Side-chain substitutions in a minibinder directed at PriA

The target was the replication restart DNA helicase PriA from Paenibacillus, possibly a single domain of it, and the starting design was a 65-residue minibinder.

Target sequence: MKRFEDEGAYKYSYYAVLHRGERIDVKCPECGEHAYIECANGKVQWRCSKCYAQAVKEEDYEYTGRGYCAVCERRISVEVTDKKQISHPLVHVTCPHCGAVNQAEMHKRPTSRGYYREIQNGRDPLFDLELYFLDHARGKQIWAVNREHLNYLIAYVSADLRVKSGGKMIKTASHSIPAYIKDAKNRETVTRVLSKMQHNF

Starting binder sequence: NSNFLFKDKEELRKYFKETIKRYLGGDKELYKKGMKLLKEIYEKSDDMDIDEIFELFFKELDKLN

Computed backbone of the complex, before any changes:
Amino acid sequence: MKRFEDEGAYKYSYYAVLHRGERIDVKCPECGEHAYIECANGKVQWRCSKCYAQAVKEEDYEYTGRGYCAVCERRISVEVTDKKQISHPLVHVTCPHCGAVNQAEMHKRPTSRGYYREIQNGRDPLFDLELYFLDHARGKQIWAVNREHLNYLIAYVSADLRVKSGGKMIKTASHSIPAYIKDAKNRETVTRVLSKMQHNF
Amino acid sequence: NSNFLFKDKEELRKYFKETIKRYLGGDKELYKKGMKLLKEIYEKSDDMDIDEIFELFFKELDKLN
Repeated sequence: MKRFEDEGAYKYSYYAVLHRGERIDVKCPECGEHAYIECANGKVQWRCSKCYAQAVKEEDYEYTGRGYCAVCERRISVEVTDKKQISHPLVHVTCPHCGAVNQAEMHKRPTSRGYYREIQNGRDPLFDLELYFLDHARGKQIWAVNREHLNYLIAYVSADLRVKSGGKMIKTASHSIPAYIKDAKNRETVTRVLSKMQHNF
Repeated sequence: NSNFLFKDKEELRKYFKETIKRYLGGDKELYKKGMKLLKEIYEKSDDMDIDEIFELFFKELDKLN
């Protein structure tokens, strides 16, 4: 009977990996080869291992033009999407109430969107890059954020008995790992796909 | 290092809430324990920076399993 001490799948969450100073393995958007995301030197960045393409994550902002309409006197708060205007303290906006064009004060605020989201559609939440370890089994995505996560999944699926350190069964991993990966009838197929990714350099 | 992943302690708290929901949400008692843990950490967080809170949260989360 193969036995696996499950330390918890939550340790491979995107932000936990980055917090530990570890890497997220992705495909380079320029050359398709291996690239990685890391938190280093006070910034979050990705870098290609082969072609040296790279980018640093900049903070996302929402921009609004705010004030009162000179014609109808109603309050204006209108989203500004013109990137040429966002560096200016004033912006021209159309009043949503009466249609008059007004000059309004530019306001910026950090967006509340998605900064704490996880992997979606095989893509990372910060740069929208495709994971390096991404494949499919029976029409469903199978992925890992890095080699350590991949090895964890292989060990999890291959075990006959899964326990946390100290011998007790653990429930928390079941939510972060898709049901089809955990399903005994899929075990052989899932293991084959994961092992294939492990051997693809 | 999570100081540049999260702009402040409240953004980090939102991340922990989503983490509890994702990993503990299928067990009602574990979910309640996770949310209680988060509340307790934040009640004493005034003297902690983001990295310390992050490390404490996952250390204590391991104990709930």

Every structure and binding outcome described here was predicted by computation, and none was measured.

The binder's N-terminal loop lay across the target, with L5 against target Y15, L18 and C39. Helix 1 brought binder K14, Y15 and E18 up to target Y116, and binder Y23 up to target A9, Y10, S13 and S176. From helix 3, F54, F58 and L61 together covered target Y10, A16 and H19. Each variant was made from the incumbent, the best design at that point, and compared with it.

1. With K14W and Y15I, both in helix 1, computed binding went down sharply. Binder K14 had rested against target Y116, while binder Y15 had hydrogen-bonded to target S13 and contacted target Y15 and Y116. The variant could not be placed reliably, so its contacts were unknown. Isoleucine may have been a poor replacement for a broad aromatic ring, but the bulky tryptophan could also have been responsible.

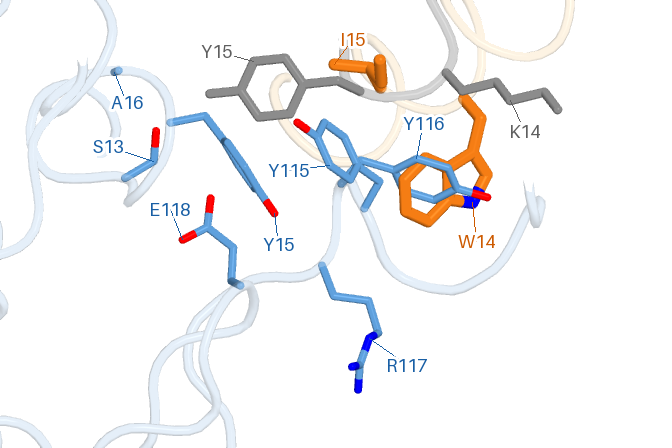
Y15I and K14W overlaid on the earlier pose near target S13, Y15 and Y116, with old side chains gray, new ones orange and target residues blue. Each close-up shows one of several predicted models, with close polar atoms joined by dashes; only those that persist from model to model count as bonds in the text.

2. The pair L5V and L24N was far inferior by the score. Binder L5 had occupied the hydrophobic patch at target Y15, L18 and C39, and L24 in helix 1 had met target T172. No dependable binding arrangement emerged. Both substitutions removed nonpolar surface, but this variant alone could not show which mattered.

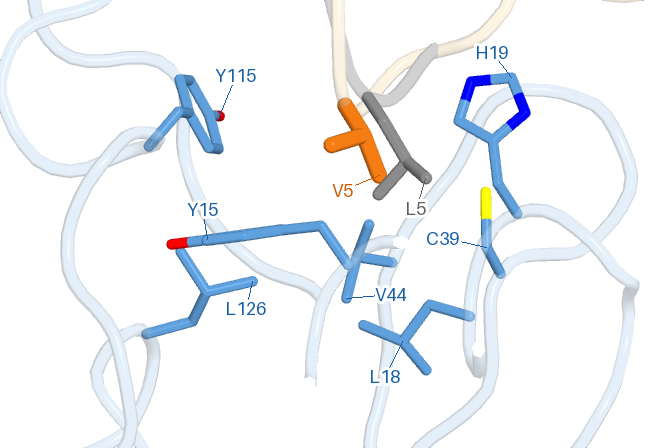
L5V among target Y15, L18, H19, C39 and V44.

3. The loop substitutions F4S and K7R improved the modelled interface greatly, and the variant became the incumbent. Binder F4 had lain against target C39 and G42, whereas serine only grazed H19 and G42. Arginine kept the lysine's contact with target P110 and added a salt bridge to E59 and a hydrogen bond to the T111 backbone, despite the nearby positive charge of target R113. Binder N3 also gained a backbone-to-backbone hydrogen bond with target G42, although binder S2 lost its bond to target H19. The new polar contacts plausibly anchored the loop, but neither substitution could be credited alone.

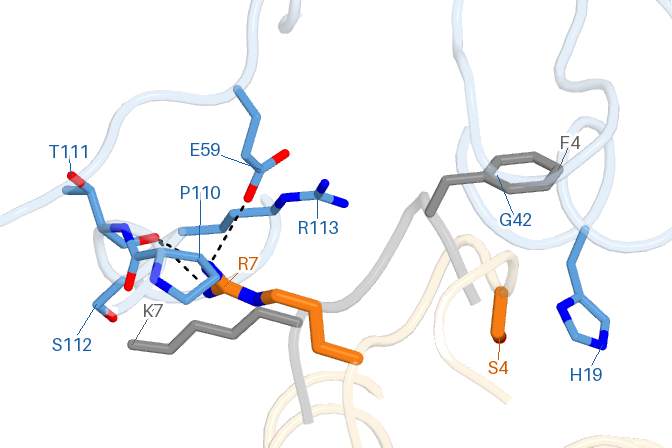
K7R and F4S with target H19, G42, E59, P110, T111 and R113.

4. E11G, in helix 1, was predicted to stabilize the complex and was carried forward. In the incumbent, the glutamate had hydrogen-bonded to target Y116; glycine made only marginal contact with target S112 and R113. Binder F6 moved from target H19 and Y116 to Y15 and Y115, and binder R7 gained a hydrogen bond to the target G42 backbone. Since glycine usually weakens a helix, the benefit may have been indirect, coming from a better seating of the neighbouring loop.

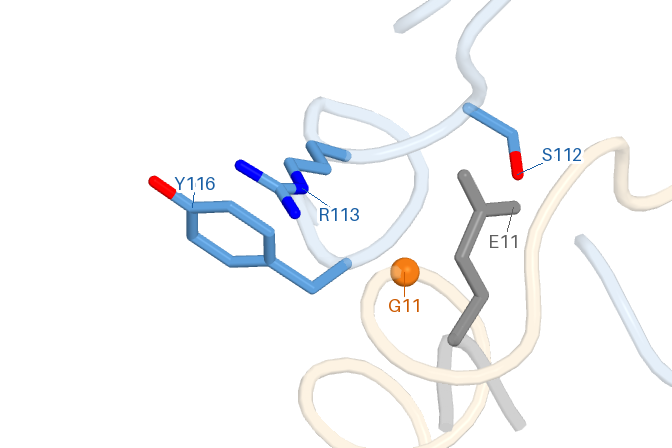
E11G beside target S112, R113 and Y116.

5. N65S, at the binder's C-terminus, left computed binding about the same and was not kept. The asparagine had contacted and hydrogen-bonded to target Y10, while serine merely brushed target S165, M169 and I170. That terminal bond appeared dispensable, or was offset by a new one between binder D51 and target H19.

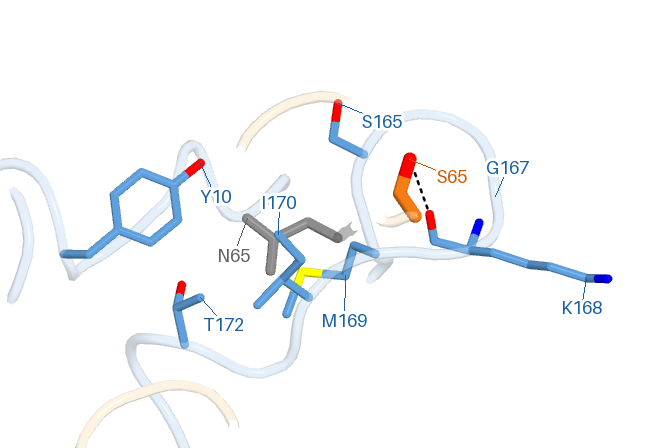
N65S with target Y10, S165, M169 and I170.

6. The loop substitution D8R was predicted to destabilize the complex. Although close to the like charge of target E62, the aspartate had hydrogen-bonded to the side chain and backbone of target S112 and formed a salt bridge with R113. Arginine gave these up and lay against target R109, another positive residue, while binder N3 lost its backbone bond to target G42. A short, acidic side chain seemed better suited to this basic target loop.

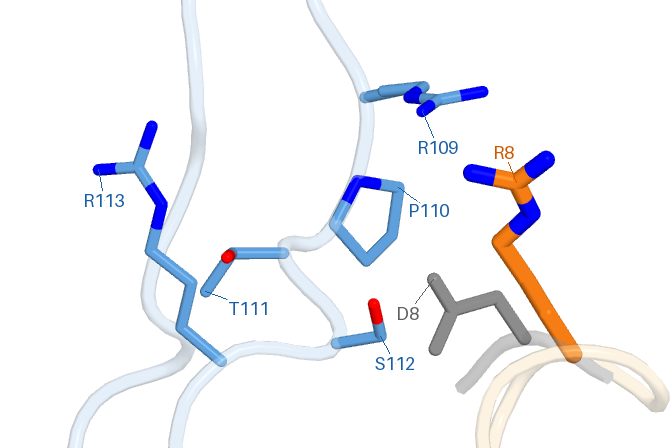
D8R alongside target R109, S112 and R113.

7. When G11Q in helix 1 was combined with F54S in helix 3, the modelled interface deteriorated severely. Glutamine reached target Y116. Binder F54 had covered target A16 and H19, whereas serine left A16, stayed by H19 and hydrogen-bonded to target Y15. The whole binder shifted, and its R7 lost the bond to target G42. Removal of the large hydrophobic ring may have unseated it, though a restored side chain at position 11 could also have disturbed the loop.

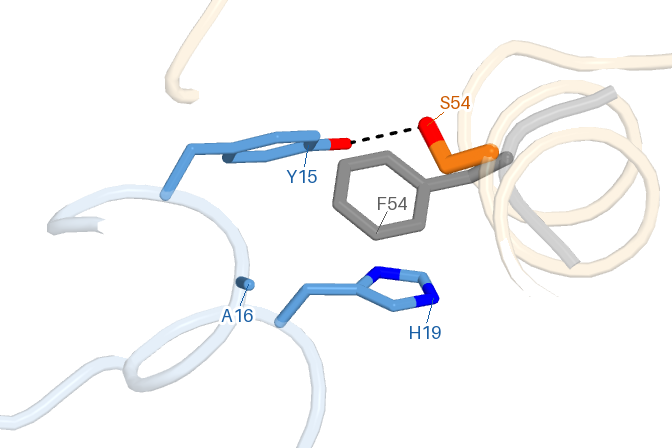
F54S facing target Y15, A16 and H19.

8. The variant carrying D8N and N65Q was inferior by the score. Asparagine at binder position 8 retained neither the hydrogen bonds to target S112 nor the salt bridge with R113. The terminal glutamine left target Y10 for K164, to which its backbone hydrogen-bonded. Taken with D8R, this suggested that the carboxylate at position 8 was useful, although N65Q may have shared the cost.

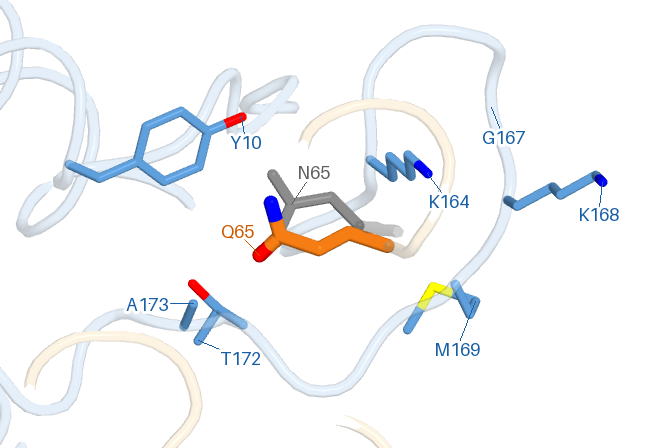
N65Q near target Y10, K164 and T172.

9. With L5V in the loop and Y15F in helix 1, computed binding went up, and both substitutions entered the incumbent. Valine kept the leucine's contacts with target Y15, L18, H19, C39 and Y115 and added V44. Phenylalanine lost the tyrosine's hydrogen bonds to target S13 and the A16 backbone, yet still nestled among those residues and target Y15 and Y116. Binder S4 also gained a hydrogen bond to target H19. The ring at binder position 15 thus seemed more important than its hydroxyl. The result also cast suspicion on L24N in variant 2, although the surrounding sequence had since changed.

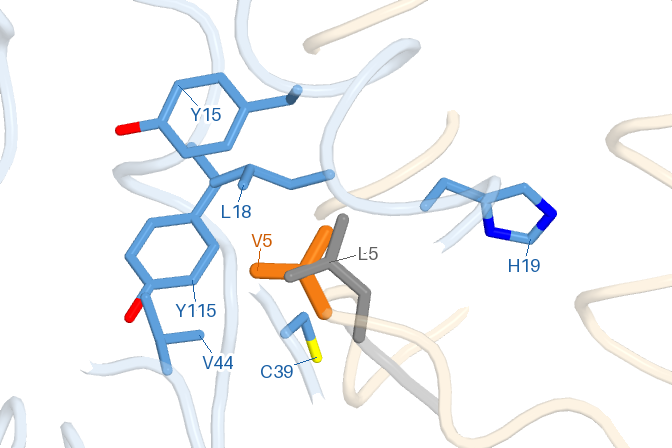
L5V with target Y15, L18, H19, C39, V44 and Y115.

10. K14I together with N65Q made the modelled interface deteriorate. Isoleucine in helix 1 contacted target Y116, as lysine had. Binder N65, which in this incumbent lay against target I170 and hydrogen-bonded to T172, gave way to a glutamine bonded to target Y10. Farther off, binder V5 lost target V44 and Y115. N65Q had now appeared in two inferior variants, but never alone, so its role remained uncertain.

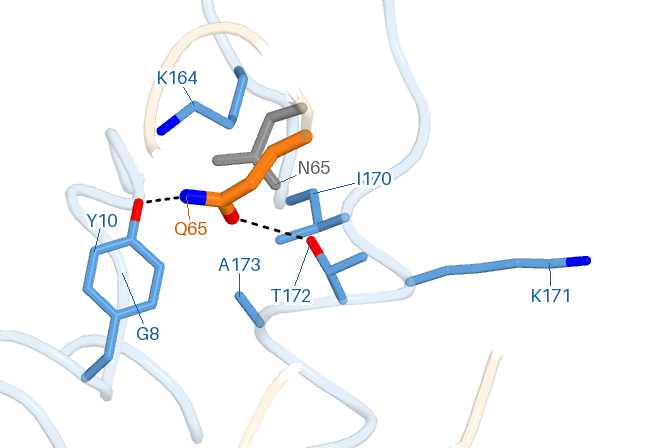
N65Q amid target Y10, I170 and T172.

11. R22N in helix 1 and D62E in helix 3 left the score essentially level, and the incumbent stood. Binder R22 had contacted target E118, and D62 had hydrogen-bonded to target Y10. Both replacements made only faint contact, suggesting that these interactions contributed little.

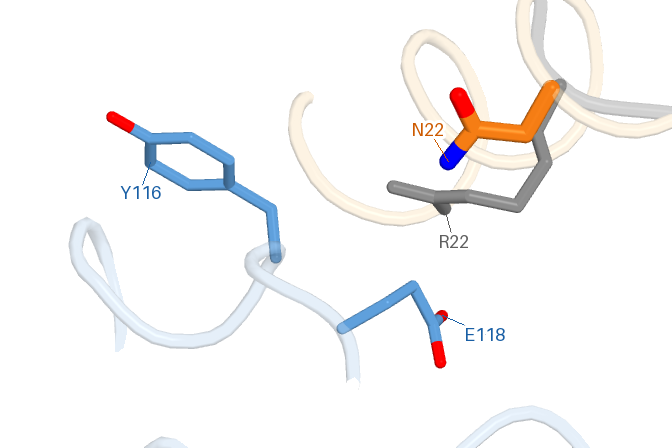
R22N near target Y116 and E118.

12. R7K and D62P produced no appreciable change in computed binding and were not adopted. Lysine reproduced the arginine's contacts, including the salt bridge with target E59 and the hydrogen bonds to G42 and S112, so either long, positive side chain appeared to serve. Proline gave up the hydrogen bonds to target Y10, again implying that binder position 62 was tolerant.

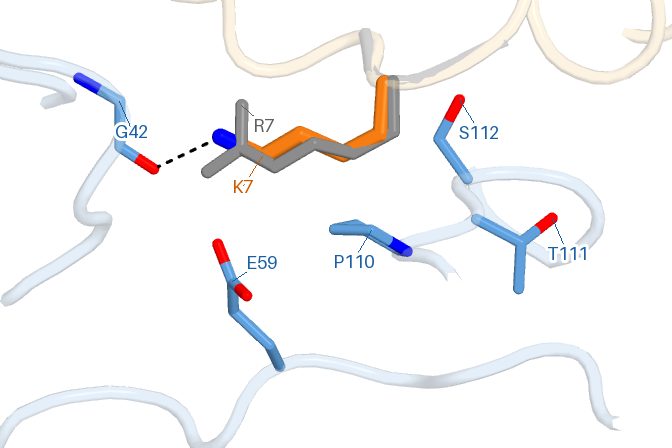
R7K with target G42, E59, P110, T111 and S112.

13. The combination of R7N and R22K was predicted to destabilize the complex greatly. The short, neutral asparagine hydrogen-bonded to target Y115 but lost the salt bridge with E59 and the contacts with G42, P110, T111 and S112. Binder K22 formed a new salt bridge with target E118, which did not rescue the variant. Because position 22 had already tolerated a change, loss of charge and reach at position 7 was the likelier cause.

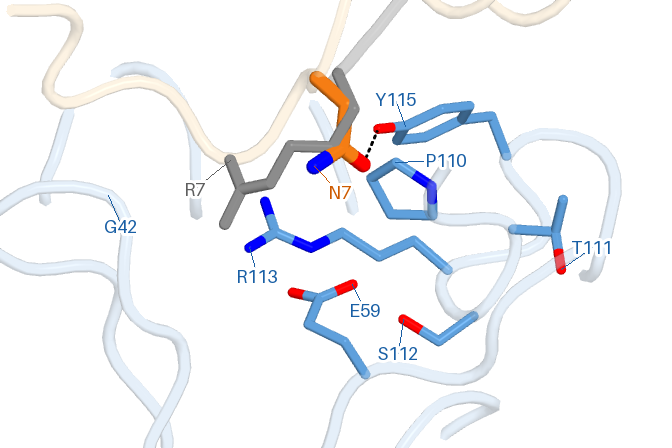
R7N with target G42, E59, S112 and Y115.

14. F6H and R22H gave a variant far inferior by the score. In the binder's loop, F6 had lain against target Y15, H19 and Y115, while R22 had met target E118. The prediction settled on no trustworthy pose, leaving no new contacts to inspect. The more polar histidine may have been unable to replace phenylalanine in that aromatic cluster.

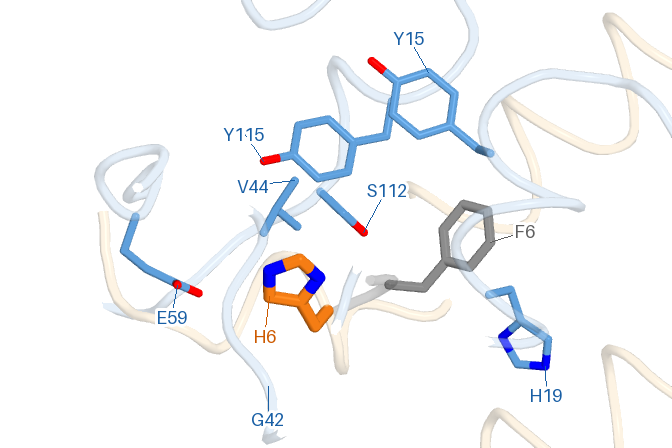
F6H overlaid on the earlier pose near target Y15, H19 and Y115.

15. With F6S and R22Y, computed binding again went down steeply, and the binder's position was uncertain. Serine removed the ring that had met target Y15, H19 and Y115, while tyrosine introduced a ring near target E118. Loss of binder F6 was a plausible common cause for this result and the previous one, although both variants also placed an aromatic residue at position 22.

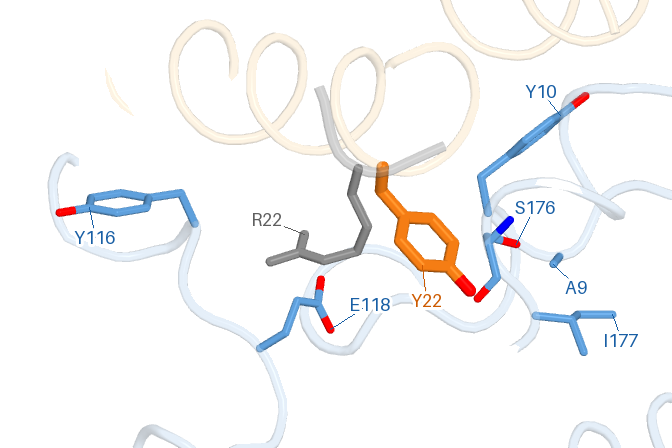
R22Y overlaid on the earlier pose near target Y116, E118 and S176.

16. K14N and R22V, both in helix 1, left the modelled interface about as good as before and were not retained. Asparagine preserved the contact with target Y116 and added a hydrogen bond to the R113 backbone. Valine lost target E118 and found no consistent partner, supporting the view that a contact from binder position 22 was unnecessary.

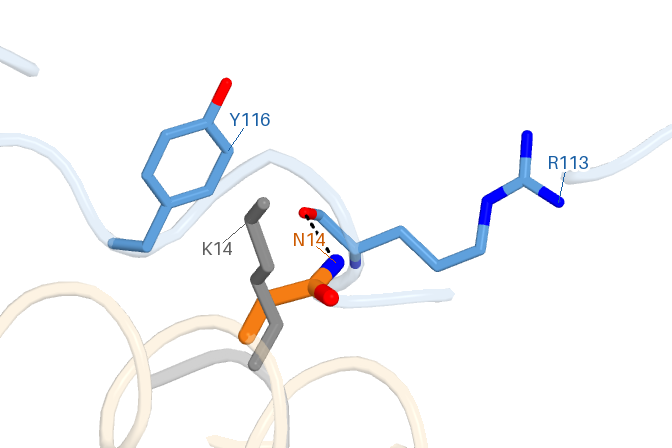
K14N beside target R113 and Y116.

The best design was variant 9, which carried F4S, L5V, K7R, E11G and Y15F. It was far superior to the starting design by the score, and its interface was predicted with confidence.

Final binder sequence: NSNSVFRDKEGLRKFFKETIKRYLGGDKELYKKGMKLLKEIYEKSDDMDIDEIFELFFKELDKLN

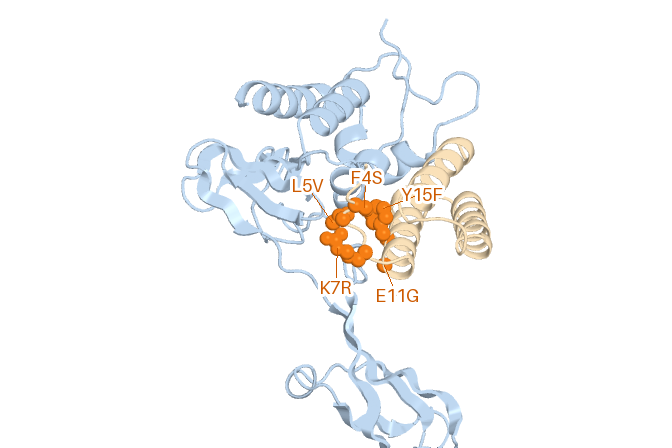
The whole final complex, with the target pale blue, the binder pale orange and the side chains that differ from the start shown as orange spheres.

The predictions favored a binder with a closely fitted N-terminal loop, though paired substitutions left many individual roles inferred. Position 5 suited an aliphatic residue against target L18, C39 and V44, and position 6 a phenylalanine among target Y15, H19 and Y115. Position 7 called for arginine or lysine to reach target E59, and position 8 for aspartate to hydrogen-bond with target T111 and S112. Serine served at position 4, and glycine was preferred to glutamate at 11.

On the helices, the favored design set phenylalanines at positions 15 and 54 around target A16 and retained L24; binder Y23, F58 and L61 met target Y10 but were never varied. Position 62 was tolerant, and position 22 accepted asparagine or valine. The predictions argued against neutralizing position 7, removing the negative charge at 8, or losing the ring at 15, and against polar replacements at 6, 24 or 54.